Researcher: The target is caffeate O-methyltransferase from Salvia divinorum.

Target sequence: MSIEQEAHSAAVQYATGVVAPMVVKAAVELDLFQRIKKAGDISAEELAAQLPTSNPGAAAMLERILRLLTAHSILSCGGGGDERRYALTAVGKLLTKNDEVGSCCATSLMTQDKVLVESWFHIKEAILEGGTPFERAHASKDPRLSNLLNLNPLFNTRK

Starting minibinder sequence: QKKYVKKFIKYLKDFKKLLKYLIKLAESASDSDKDKDKLFKYLERIYDSAVFIIEFIASYAAYFGNKEFEKVVKEVAKLLKKMKKLLDKRRR

The two are predicted to dock like this:
Amino acid sequence: MSIEQEAHSAAVQYATGVVAPMVVKAAVELDLFQRIKKAGDISAEELAAQLPTSNPGAAAMLERILRLLTAHSILSCGGGGDERRYALTAVGKLLTKNDEVGSCCATSLMTQDKVLVESWFHIKEAILEGGTPFERAHASKDPRLSNLLNLNPLFNTRK
Amino acid sequence: QKKYVKKFIKYLKDFKKLLKYLIKLAESASDSDKDKDKLFKYLERIYDSAVFIIEFIASYAAYFGNKEFEKVVKEVAKLLKKMKKLLDKRRR
């Protein structure tokens, strides 16, 4: 692959980068990684049967999600015939709950939270007009916000 | 509102545990370890993302005015400072 083709591929990945984090959040909310870990490997139909749903389309929607997670190397996929079976990779195992070490489950839920995400829409305004993205998203001007955001040595010493 | 804030504090404390683990892993890595360079490249990427995200989380903590939330934000920032020192030492 040429340098130009690699640059194009990377640019497309940045442009579409929001999809995987949002799908991972949904998977964490449905406890999918824990369910897959317990099963060892599992099909979309078997996984859908574990969910508290009567939606007849659940397995088909899960199949799309599981294939996306496989494309991102979070899952591995076996069985090429009639039924695909999914298992955790090393990456996927880090998205299961772990009380001793911590895990990326809570981080995924935290960083994709609606209230936090709404701040992202105001980065342009904050750059051009001042203030912080959070203040602009929520119409809040709190003097404590300025003090807290000025976490002095960490954020100002990078350069 | 209070229930929501408590949930976010729990998420942030879990993230703190993850950072502590990564710092410990970086501190224990041997110079003869073939994967040490790969580990530090991942840590640098994690650090850059975490610094960016924690600023937004700090805004969130200030908005609710919750002192426990703000305290955990400060503890996470301190761990990120420690991680930066490890990264800066490696780059020399």
């Amino acid at each position: 692959m040429s340098i130009e083709q690699e640059a194009h591929s990377a640019a497309v990945q940045y442009a579409t980068g929001v999809v995987a984090p949002m799908v991972v959040k949904a998977a964490v909310e449905l406890d999918l990684f824990q369910r897959i870990k317990k099963a060892g490997d599992i099909s979309a139909e078997e996984l859908a049967a574990q969910l508290p749903t009567s939606n007849p389309g659940a397995a088909a929607m899960l199949e799309r999600i599981l294939r996306l997670l496989t494309a991102h190397s979070i899952l591995s996929c076996g069985g090429g015939g009639d039924e695909r079976r999914y298992a955790l990779t090393a990456v996927g195992k880090l998205l299961t709950k772990n009380d001793e070490v911590g895990s990326c489950c809570a981080t995924s839920l935290m960083t994709q939270d609606k209230v936090l995400v709404e701040s992202w829409f105001h980065i342009k305004e904050a750059i051009l007009e001042g203030g912080t993205p959070f203040e602009r998203a929520h119409a809040s001007k709190d003097p404590r916000l300025s003090n807290l955001l000025n976490l002095n040595p960490l954020f100002n010493t990078r350069k | 509102q209070k229930k929501y804030v408590k949930k976010f504090i729990k998420y942030l404390k879990d993230f703190k545990k993850l950072l502590k683990y990564l710092i410990k892993l970086a501190e224990s890595a041997s110079d003869s370890d073939k994967d040490k360079d790969k580990l530090f490249k991942y840590l640098e990427r994690i650090y850059d993302s975490a610094v960016f995200i924690i600023e937004f989380i700090a805004s969130y903590a200030a908005y609710f005015g919750n002192k426990e939330f703000e305290k955990v934000v400060k503890e996470v920032a301190k761990l990120l400072k420690k991680m930066k020192k490890l990264l800066d030492k490696r780059r020399r």

Modeller: All structures and binding effects here are computed, and none has been tested experimentally.

Researcher: True or false: the binder variant with p.Leu18Ile and p.Phe56Tyr binds less tightly than the starting design.

Modeller: False; predicted binding is roughly equal. Ile18, in the binder's first helix, gains contact with target Gly102 and Cys104. Tyr56, in the second, keeps target Leu116, Trp120 and Pro133 but loses Ser119 and Ile123. The starting design remains the baseline, the best so far.

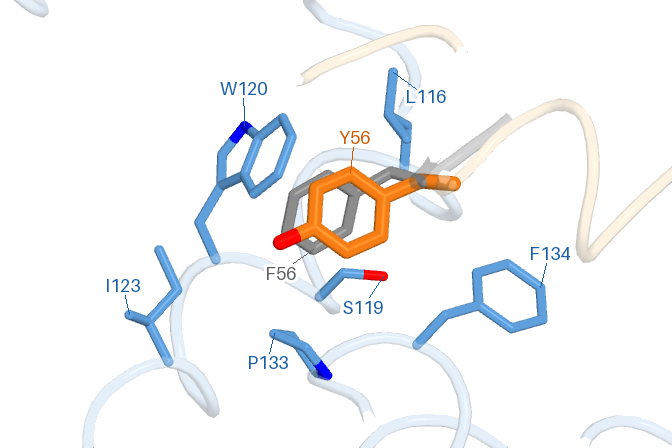
Binder p.Phe56Tyr near target Leu116, Trp120 and Pro133, with the old side chain gray, the new orange and target residues blue. Each close-up shows one of several predicted models, with close polar atoms joined by dashes; the description keeps to bonds found in a majority of the models.

Researcher: What do p.Asp14Glu and p.Arg45Ile do to the strength of the complex?

Modeller: They are predicted to strengthen it, and both enter the baseline. The longer Glu14 keeps a hydrogen bond to the target's Ser103 backbone and packs against Ser103 instead of Gly102. Position 45 has no lasting target contact either way, but neither substitution can be credited alone.

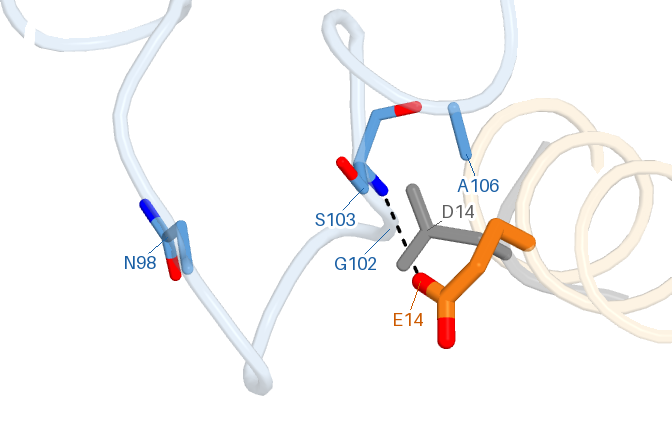
Binder p.Asp14Glu beside target Gly102, Ser103 and Ala106.

Researcher: Do p.Phe56Asn and p.Ala62Leu strengthen or weaken the complex?

Modeller: They strengthen it in the model, and both are kept. Asn56 still touches target Trp120 and Pro133, and its amide adds a hydrogen bond to the Phe134 backbone. The larger Leu62 reaches target Leu145 and Leu148, plausibly burying more hydrophobic surface. Either could be responsible.

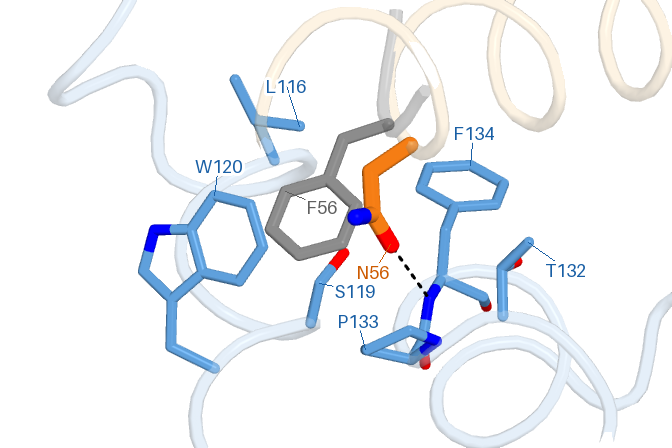
Binder p.Phe56Asn among target Trp120, Pro133 and Phe134.

Researcher: Is complex formation favoured or disfavoured by p.Tyr47His with p.Asn56Ala?

Modeller: Neither, by prediction, so the baseline stands. His47 only grazes target Leu154, where tyrosine packed. Ala56 retains just target Phe134, without the hydrogen bond, suggesting that bond is dispensable.

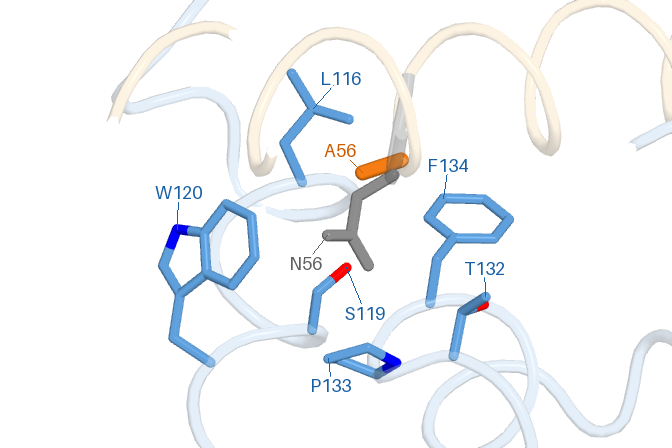
Binder p.Asn56Ala near target Trp120, Pro133 and Phe134.

Researcher: After p.Tyr11Phe, does the binder attach better than before?

Modeller: No, it is predicted to attach far less well, so Tyr11 stays. Without the hydroxyl, this first-helix ring keeps target Ala106 and Met110 but loses Leu109. Binder Glu70 also loses its salt bridge to target Arg144, but that happened harmlessly in the previous variant. The contacts don't explain so large a drop.

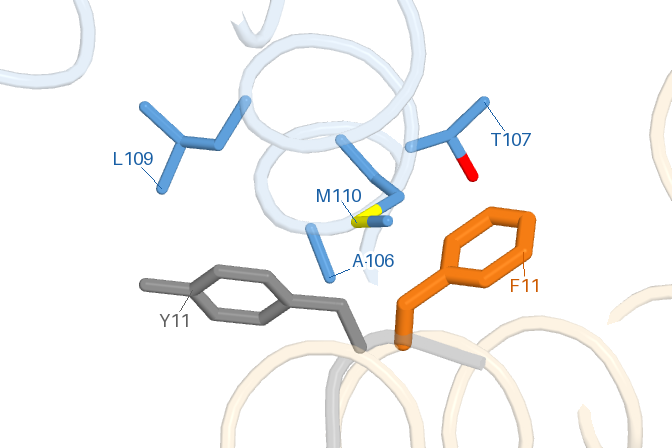
Binder p.Tyr11Phe against target Ala106, Leu109 and Met110.

Researcher: If the p.Phe8Met variant were made, would it lose grip on the target?

Modeller: No, its grip is expected to tighten, and it becomes the baseline. Met8 touches target Met110 and Asp113, as phenylalanine did. Its flexibility may let the helices settle better: binder Leu18 and Ile53 regain target Cys104 and Thr111, and binder Asn56 moves its hydrogen bond to the target's Leu116 backbone.

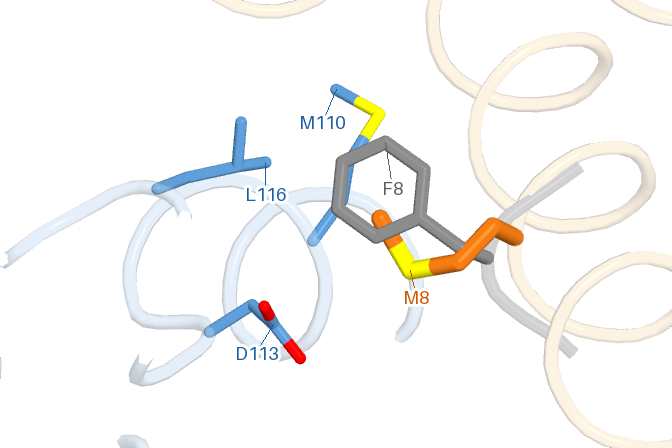
Binder p.Phe8Met beside target Met110, Asp113 and Leu116.

Researcher: True or false: the p.Tyr60Leu variant binds less tightly than the baseline.

Modeller: False; it is predicted to bind more tightly and is carried forward. Leu60, in the second helix, gives up target Val115 but keeps Leu116 and Phe134, while binder Met8 now reaches Leu116 too. A smaller nonpolar side chain may allow closer packing around this hydrophobic patch.

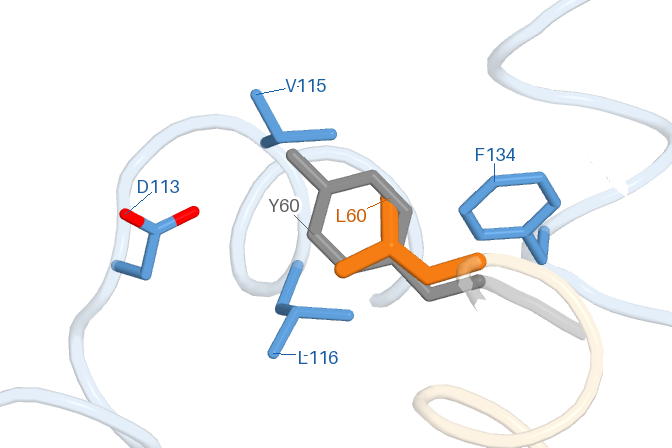
Binder p.Tyr60Leu near target Val115, Leu116 and Phe134.

Researcher: What do p.Glu70Met and p.Arg91Tyr do to the complex?

Modeller: Nothing notable in the predictions, and neither is kept. Met70, in the third helix, rests on target Leu148 just as glutamate did. Position 91, in the binder's tail, hardly reaches the target with either side chain.

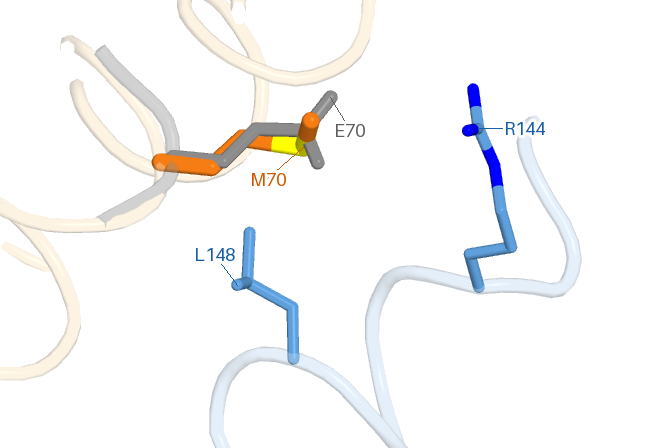
Binder p.Glu70Met beside target Arg144 and Leu148.

Researcher: Do p.Glu14Lys and p.Ser59Ala strengthen or weaken it?

Modeller: Neither, as modelled, so the baseline is unchanged. Lys14 trades the hydrogen bond with target Ser103 for a salt bridge to Asp99, so this loop seems to accommodate either charge. Ala59, in the second helix, keeps target Phe134 and adds Leu145.

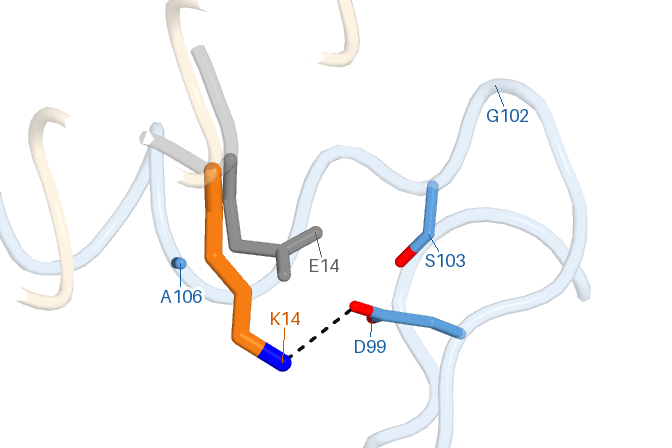
Binder p.Glu14Lys near target Asp99, Ser103 and Ala106.

Researcher: Is complex formation favoured or disfavoured by p.Asn56Val?

Modeller: Disfavoured in the model, so Asn56 stays. Valine packs against target Leu116 and Trp120 but cannot replace asparagine's hydrogen bonds to Ser119 and the Leu116 backbone. Binder Met8 and Leu60 also lose Leu116. Since alanine was tolerated in an earlier pair, valine's branching near the backbone may matter as well as the missing bonds.

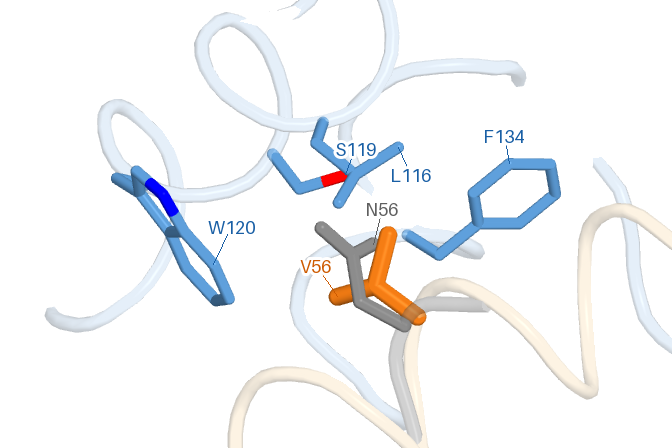
Binder p.Asn56Val among target Leu116, Ser119 and Trp120.

Researcher: Does the binder attach better after p.Lys84Thr?

Modeller: No, predicted attachment is about as before, and the baseline holds. The shorter threonine, in the third helix, loses lysine's contacts with target Leu154 and Thr157, which apparently contribute little.

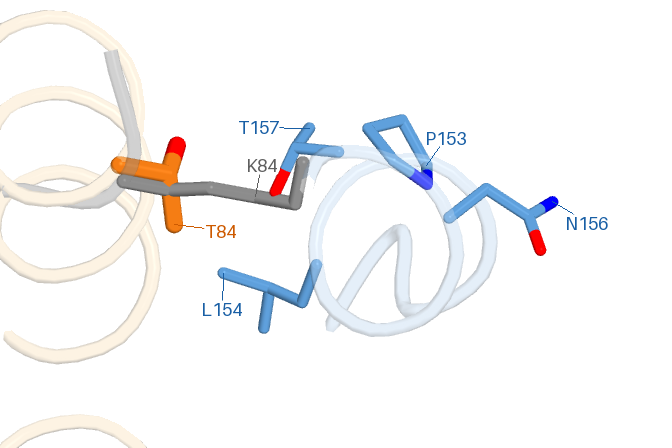
Binder p.Lys84Thr near target Leu154 and Thr157.

Researcher: Would a variant with p.Tyr47Phe and p.Ile57Lys lose grip?

Modeller: Yes, its modelled grip loosens, and both are dropped. Position 47 loses only a glancing contact with target Leu154. Ile57, in the second helix, packed against target Met110 and Leu116, whereas lysine finds no stable partner, and the binder shifts position. Placing a charge at this hydrophobic patch is the likelier cause, though it isn't isolated.

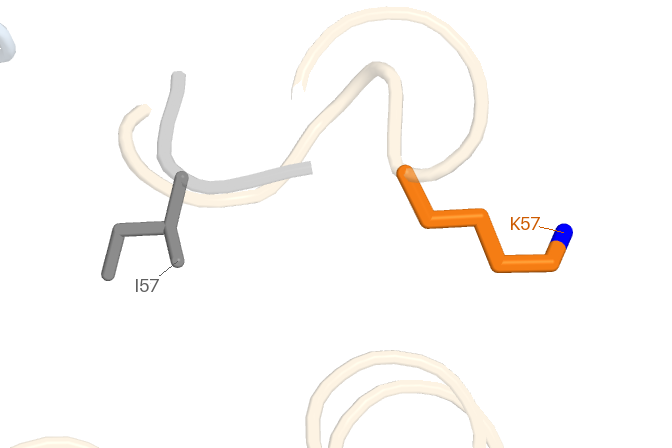
Binder p.Ile57Lys, with the old binder overlaid on the new pose and no target residue near enough to draw.

Researcher: True or false: combining p.Tyr42Arg, p.Ser59Gly and p.Lys84Thr makes binding less tight.

Modeller: False; predicted binding is tighter, and all three join the baseline. Position 42 has no persistent target contact before or after. Gly59 only brushes target Phe134 and Leu145, where serine packed against Phe134. Thr84 again loses its target contacts, and was neutral alone. These contacts leave the gain unexplained.

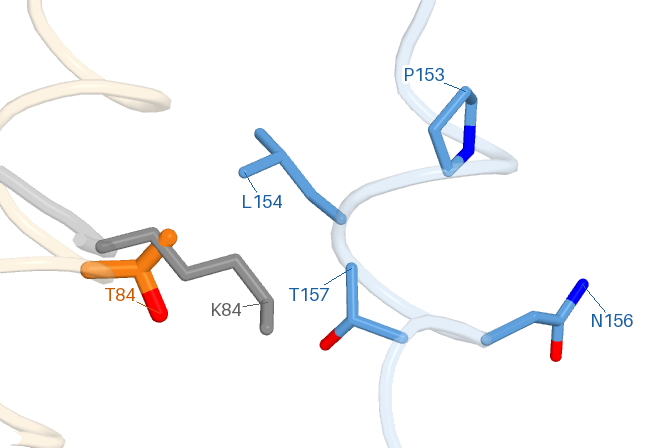
Binder p.Lys84Thr with target Pro153, Leu154, Asn156 and Thr157.

Researcher: What do p.Phe52Ala and p.Leu60Ile do to the complex?

Modeller: They are predicted to weaken it, so neither is kept. Ala52, in the second helix, touches target Phe155 instead of Trp120. Ile60 keeps target Leu116 and Phe134 and adds Val115, but binder Met8 loses target Met110 and Leu116. Either the missing aromatic packing or isoleucine's different shape could be responsible.

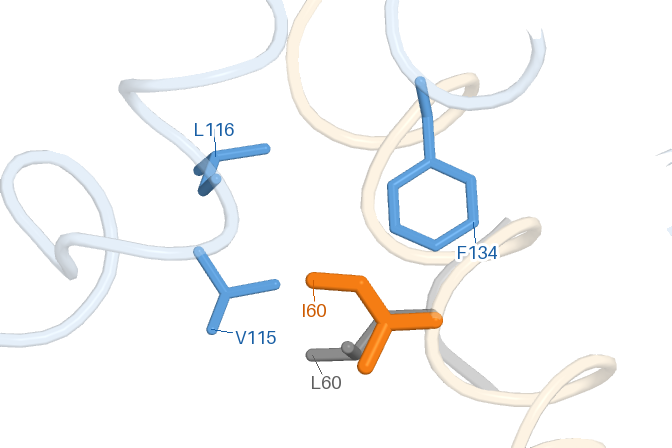
Binder p.Leu60Ile near target Val115, Leu116 and Phe134.

Researcher: Do p.Leu60Glu and p.Glu70Met strengthen or weaken it?

Modeller: They weaken it in the predictions, and both are dropped. Glu60 keeps target Phe134 but loses Leu116, as do binder Met8 and Asn56. Met70 forfeits the salt bridge that glutamate makes with target Arg144 in this baseline. Because Met70 was tolerated earlier, the charge at 60 is the stronger suspect.

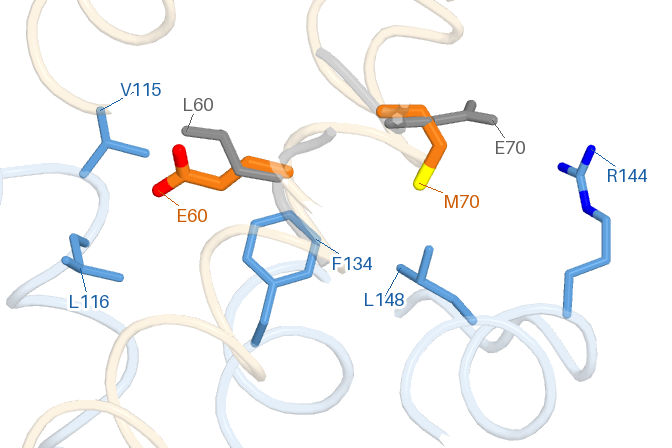
Binder p.Leu60Glu and p.Glu70Met with target Leu116, Phe134, Arg144 and Leu148.

Researcher: Which design is best overall?

Modeller: The one carrying p.Phe8Met, p.Asp14Glu, p.Tyr42Arg, p.Arg45Ile, p.Phe56Asn, p.Ser59Gly, p.Tyr60Leu, p.Ala62Leu and p.Lys84Thr. It is predicted to bind far better than the start, with a confidently modelled interface.

Final sequence: QKKYVKKMIKYLKEFKKLLKYLIKLAESASDSDKDKDKLFKRLEIIYDSAVFIIENIAGLALYFGNKEFEKVVKEVAKLLKKMTKLLDKRRR

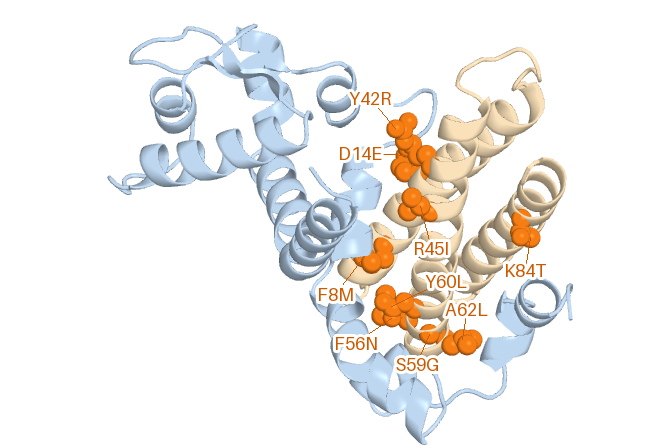
The final complex, with the target pale blue, the binder pale orange and side chains that differ from the start as orange spheres.

Researcher: What does this target want from a binder?

Modeller: The predictions favour nonpolar packing around target Met110, Leu116 and Phe134, supplied by binder Met8, Ile57 and Leu60. They strongly prefer tyrosine to phenylalanine at binder position 11, beside target Leu109. Asn56 offers hydrogen bonds to target Leu116 and Ser119, and valine fares worse there.

On evidence from combined substitutions, they also favour binder Phe52 against target Trp120, Leu62 against Leu145 and Leu148, and a long polar side chain at 14 near Ser103. Binder position 84 is forgiving, and 91 appears so. Avoid charges at 57 and 60, and substitutions that pull the binder's side chains away from target Leu116.